The target was bacterial cyclic pyranopterin monophosphate synthase: MSDELTHLDEQGRARMVDVGAKDATARTAVASALLRMQPETRARLVSGDVPKGDVLATARIAGIQAAKRTPELIPLCHAIALTSVEVHFELDAHDERVVHVRATARAKDRTGVEMEALTAVSIAALTLYDMLKAIDRGMTIEQIALEEKHGGKSGDWVR

The starting design was a 64-residue minibinder: REFSSLEEAIAAYRQTGDAAELIAFIAYPTPEQFERADEELANMSDEQLDELLAIVREYARERR

A model of the two together, with the target as the first chain:
């Protein structure tokens, strides 16, 4: 498949990708981000304490909302009726300073859902940062990346 | 207390006024609950999601 820029015309001007000739098919995309924080911050996030549930709940909802609002945030993306959006948080098994955020978007549509997954994971990570910054302003969000995409005529891609 | 869906968790919240179980459901779903909850969240309107966030914000404010 050609890796050309599809949002630009021959003069380099922005335009939306024409998807009118494509069939609606099942689409999945997975994206990830890494939050790096102090070990104490991570311990507070993942204790079994009910008060910390509001942080994860807020970040999960914010990520899902962001996926649905992707065409409002990424100007040339089509609106897509998502069938599900998952946002997962996982502790790194070896590095006590690291939390992984993972988002999976699914739809039946004429275009893929890569941007929706990337937007979801990005906003979930930003929301975690915002809610924890009072105790750990030095946190970083790293490695926002597409991990997988499935479906469509271009086929599957896995990092 | 033990919900199979987000709809059930919301209904319990509306009956009791206590958001703790709803927020725990959203934050820490079991693997079985996770699949159903994410589908429900994806199908919610922006207004419904804003209402959920308002509940979470109020709960957080009261517990901080």
């Amino acid at each position: 498949m050609s890796d050309e820029l599809t949002h630009l015309d021959e003069q380099g001007r922005a335009r939306m990708v024409d998807v009118g000739a494509k069939d609606a098919t099942a689409r999945t995309a997975v994206a990830s981000a890494l939050l790096r924080m102090q070990p104490e911050t991570r311990a507070r996030l993942v204790s079994g304490d009910v008060p910390k549930g509001d942080v994860l709940a807020t970040a999960r909802i914010a990520g899902i909302q962001a996926a649905k609002r992707t065409p409002e945030l990424i100007p040339l993306c089509h609106a897509i009726a998502l069938t599900s959006v998952e946002v997962h948080f996982e502790l790194d098994a070896h590095d006590e300073r690291v939390v992984h955020v993972r988002a999976t978007a699914r739809a039946k549509d004429r275009t893929g859902v890569e941007m929706e997954a990337l937007t979801a994971v990005s906003i979930a990570a930003l929301t975690l940062y915002d809610m924890l910054k009072a105790i750990d302003r030095g946190m970083t969000i790293e490695q926002i990346a597409l991990e997988e995409k499935h479906g469509g005529k271009s086929g599957d891609w896995v990092r | 207390r033990e919900f199979s869906s987000l709809e059930e968790a919301i209904a319990a919240y509306r009956q009791t006024g206590d958001a703790a179980e709803l927020i725990a459901f959203i934050a820490y779903p079991t693997p079985e609950q996770f699949e159903r909850a994410d589908e429900e969240l994806a199908n919610m309107s922006d207004e419904q999601l804003d209402e959920l966030l308002a509940i979470v914000r109020e709960y957080a404010r009261e517990r901080r």

Every structure described here, and every gain, loss or tie, was computed rather than measured.

The first variant carried the binder mutations L49F and D50R, in helix 4. L49 had rested against target Q65 and K68, while D50 hydrogen-bonded to Q65 and formed a salt bridge with target R69. Computed binding went down sharply from the start, which remained the running best. No reliable binding mode emerged. Phenylalanine may have crowded the site, and arginine may have repelled R69.

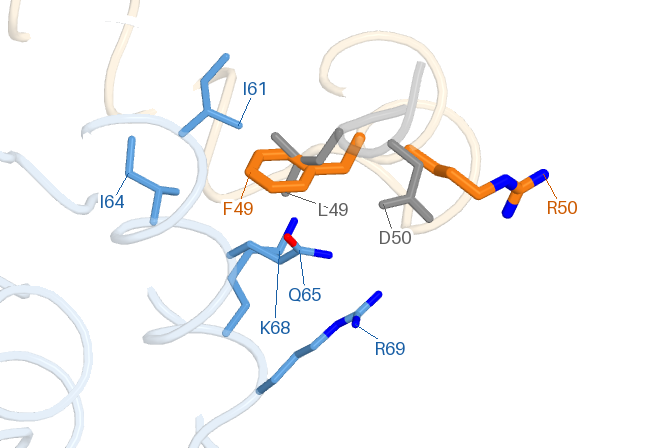
Binder L49F and D50R near target Q65, K68 and R69, with old side chains gray, new ones orange and target residues blue. The close-ups each come from a single predicted structure, whose polar contacts are dashed; the text goes by what most predictions agree on, which may be fewer bonds.

Next came E39L and L53G. Binder E39 had grazed target T83 and S84, and L53 lay against target T58 and I61. Predicted affinity decreased, and the binder's placement became uncertain. Glycine probably sacrificed both hydrophobic packing and helix stability, though the two mutations were not separated.

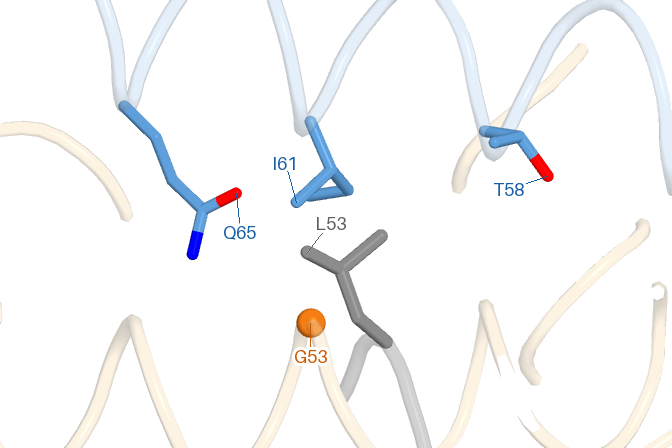
Binder L53G beside target T58, I61 and Q65.

Another variant paired Y28F with Y59L. The binder's loop residue Y28 had hydrogen-bonded to the backbone of target G53 and touched L56, while Y59 skimmed target V50 and D54. This was a poorer predicted binder, without a dependable complex. Losing the Y28 hydroxyl was one possible cause.

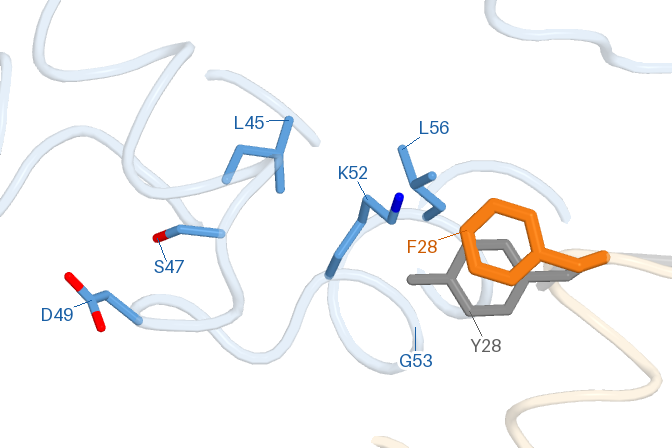
Binder Y28F with target K52, G53 and L56.

D46W and R64I replaced two charged binder residues. D46 had formed a salt bridge with target R69, close to the like-charged E72, and R64 only brushed target M131. The calculation strongly disfavored the pair and could not settle on a pose. Trading the salt bridge for a bulky ring plausibly contributed.

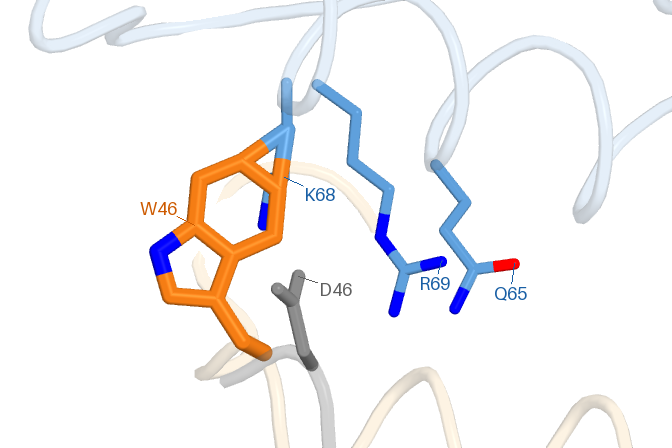
Binder D46W near target Q65, K68 and R69.

L52H and L53E changed neighbors in helix 4. L52 had scarcely reached target I61, whereas L53 sat against both T58 and I61. Predicted affinity decreased steeply, leaving no trustworthy arrangement to inspect. A carboxylate would likely be costly to bury against this largely nonpolar patch.

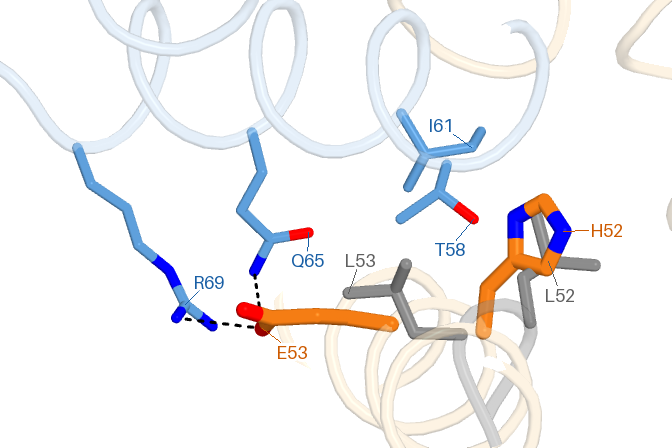
Binder L52H and L53E with target T58, I61 and Q65.

F34Q and N43A lay in helix 3, where F34 had leaned on target E86 and H88, and N43 lightly touched target K68 and L82. Computed binding went up, and both mutations entered the running best. Q34 kept the H88 contact, and A43 just reached K68. Glutamine may have suited this polar strand surface better than phenylalanine, although A43 could have shared the credit.

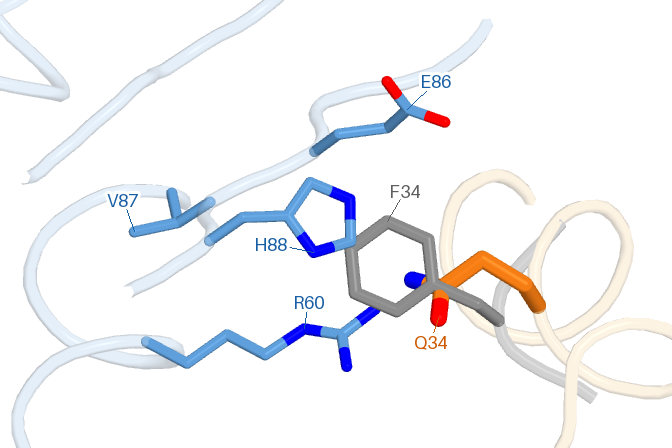
Binder F34Q facing target R60, E86 and H88.

On that background came I23N and D38E. Binder I23 had covered target G53. D38 lay against target V85 and the like-charged E86 while forming a salt bridge with R60. The variant was a much poorer predicted binder, with no well-defined pose. Asparagine may have been too polar for its site, or glutamate too long to fit against the strand.

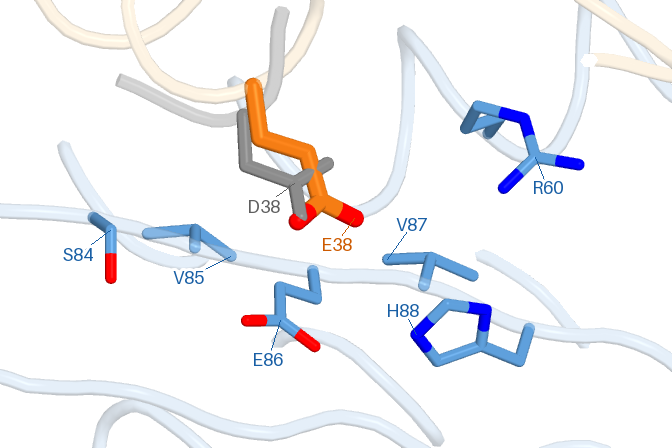
Binder D38E near target R60, V85 and E86.

Y28F was then combined with D50G. In the running best, Y28 contacted target V50 and G53, and D50 hydrogen-bonded to target Q65. The combination was computed to be unfavorable. F28 still met target G53, along with L56, but G50 hardly reached Q65. The lost hydrogen bond and a more flexible helix were plausible causes, without clearing F28.

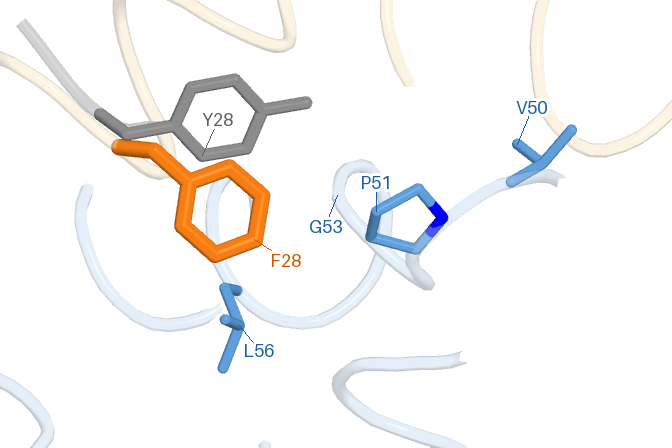
Binder Y28F with target V50, G53 and L56.

A27V and R64Y followed. Binder A27, in helix 2, had nestled against target G53, L56 and A57, while R64 had no lasting partner. Computed binding went far down. Yet V27 kept the same neighbors, and Y64 gained packing and a hydrogen bond with target D54, so the contacts did not explain the result. Perhaps branched valine fitted poorly between closely spaced helices.

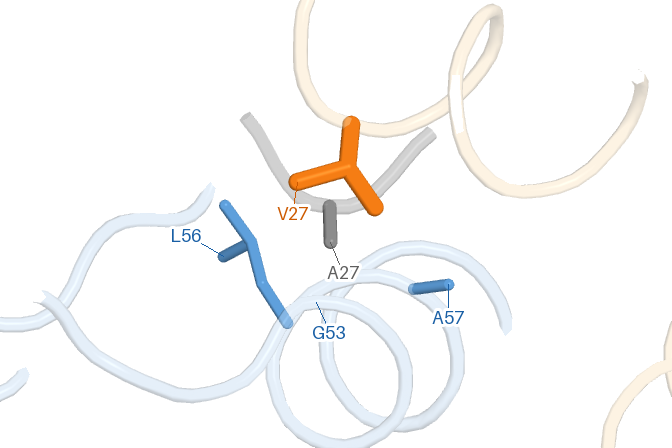
Binder A27V against target G53, L56 and A57.

Q34A and V56Y altered binder residues that had touched target H88 and D54, respectively. Predicted affinity decreased greatly, and the binder could not be placed reliably. Alanine may have fallen short of H88, while tyrosine may have been too large for its space.

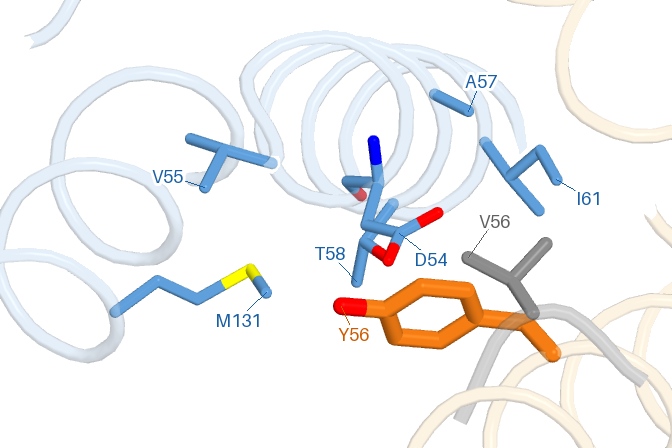
Binder V56Y among target D54, A57, T58 and I61.

The same positions, facing target H88 and D54, next received Q34F and V56I. This pair was disfavored by the calculation. F34 again contacted target E86 and H88, and I56 reached A57 as well as D54, but binder A60 lost touch with D54. The result was consistent with a preference for glutamine at position 34, without isolating it.

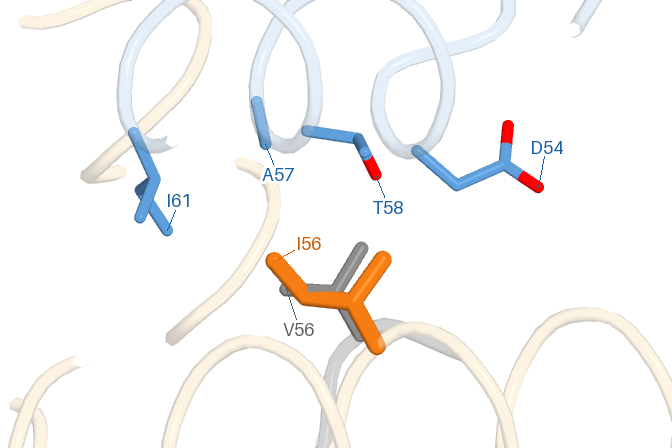
Binder V56I beside target D54 and A57.

A27H was tried with M44E. A27 had sat against target G53, L56 and A57, and the backbone of binder loop residue M44 hydrogen-bonded to target K68. The variant was computed to be highly unfavorable and yielded no convincing complex. As with valine, extra bulk at position 27 was a suspect, though losing methionine might also have disturbed the binder's fold.

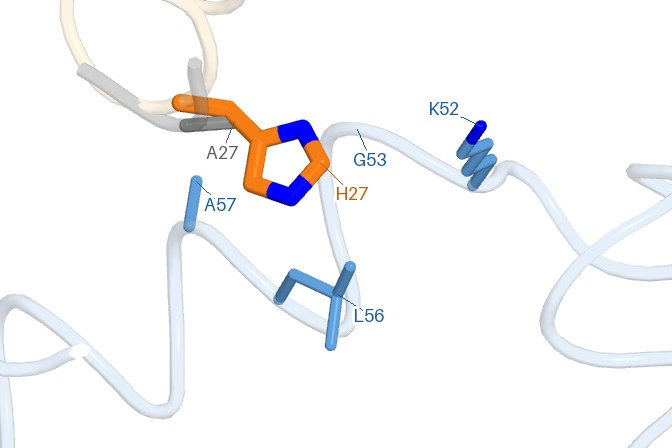
Binder A27H near target G53, L56 and A57.

L41A and D46E changed a binder leucine resting on target I64 and the aspartate paired with target R69. Computed binding went down substantially. A41 still touched I64, and E46 kept the salt bridge, still near target E72. Elsewhere, the binder gained links to target A57, R60 and R69 but lost some packing against L56, T58 and I61. These mixed shifts offered no clear explanation.

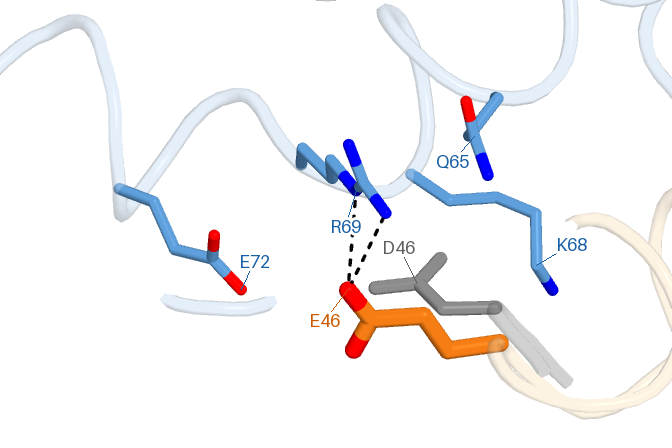
Binder D46E with target K68, R69 and E72.

I23V and D38G revisited the binder isoleucine over target G53 and the aspartate beside target R60, V85 and E86. Predicted affinity increased greatly, and both mutations joined the running best. V23 made only glancing contacts. G38 gave up the R60 salt bridge but formed a backbone-to-backbone hydrogen bond with V85, and the backbone of binder A27 bonded to R60. Removing the aspartate probably relieved repulsion from E86 and let helix 3 approach the strand, though the share owed to V23 was unknown.

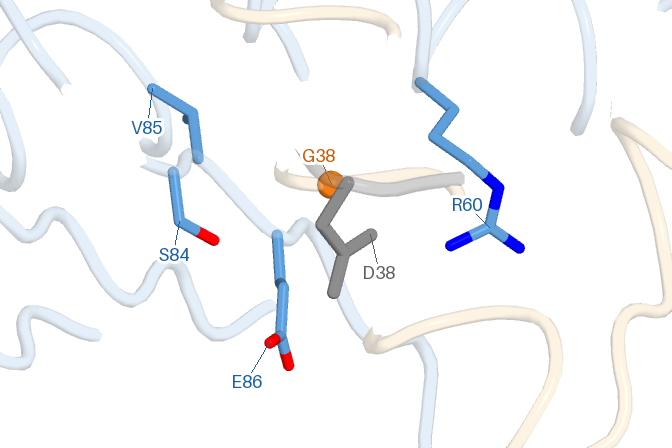
Binder D38G alongside target R60, S84, V85 and E86.

E39T and A60R came next. E39 had lightly brushed target T83 and S84, and A60 contacted target D54. Computed binding was essentially unchanged, so neither was kept. T39 stayed marginal, while the new arginine formed a salt bridge with D54 and touched target M131. The cost of desolvating and ordering that long side chain may have offset its contacts.

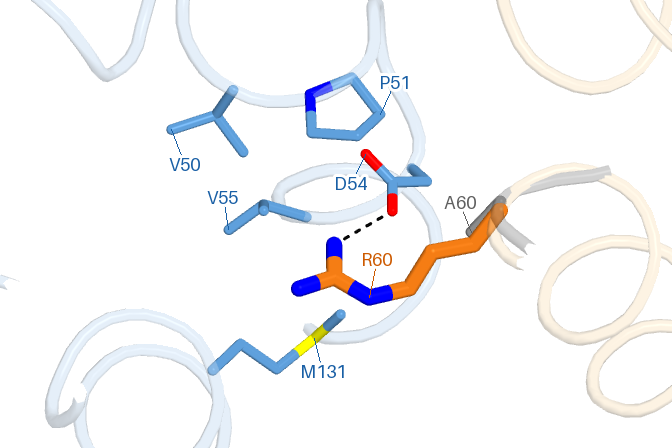
Binder A60R near target D54 and M131.

L41A and V56I were then combined. L41 had lain against target I64, and V56 against target D54 and A57. The variant was a better predicted binder and became the running best. Both positions kept their partners, binder A42 gained contacts with target L82 and T83, and the backbone of binder D46 hydrogen-bonded to target Q65. Each mutation had earlier appeared in a disfavored pair, so context seemed to matter. With G38 present, a smaller residue at 41 may have let helix 3 settle closer.

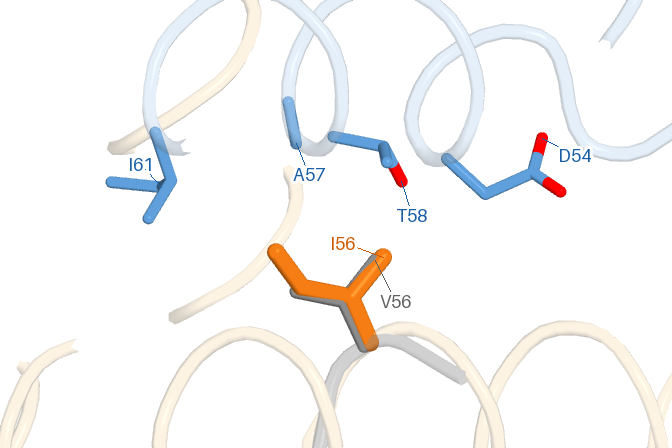
Binder V56I with target D54, A57, T58 and I61.

That variant was the overall best, a far better predicted binder than the start, carrying I23V, F34Q, D38G, L41A, N43A and V56I: REFSSLEEAIAAYRQTGDAAELVAFIAYPTPEQQERAGEEAAAMSDEQLDELLAIIREYARERR

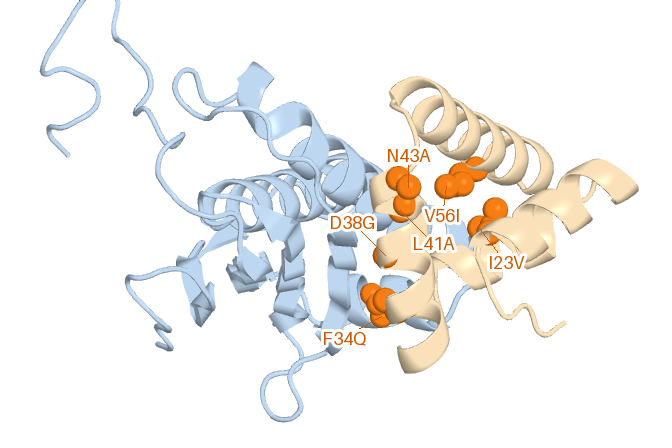
The whole final complex, with the target pale blue, the binder pale orange and side chains that differ from the start as orange spheres.

Against this target, the predictions favored small binder residues where the backbones approached each other: A27 by target G53 and A57, G38 by target V85 and, in that setting, A41 by target I64. They favored a polar Q34, which in the final model hydrogen-bonded to target R60 and H88. Aliphatic side chains at binder positions 23, 26, 49, 53 and 56 covered the target helix from G53 to K68. Binder Y28, D46 and D50 supplied polar links to target G53, R69 and Q65, respectively, while binder backbone groups held target R60 and K68.

Because mutations came in pairs, the warnings were tentative. The calculations favored avoiding added bulk at binder position 27, aromatic rings at 46, 49 or 56, glycine at 50 or 53, acidic residues at 38 or 53, loss of the Y28 hydroxyl, and positive charge facing target R69. A close fit appeared to matter more to predicted affinity than an extra salt bridge at the rim.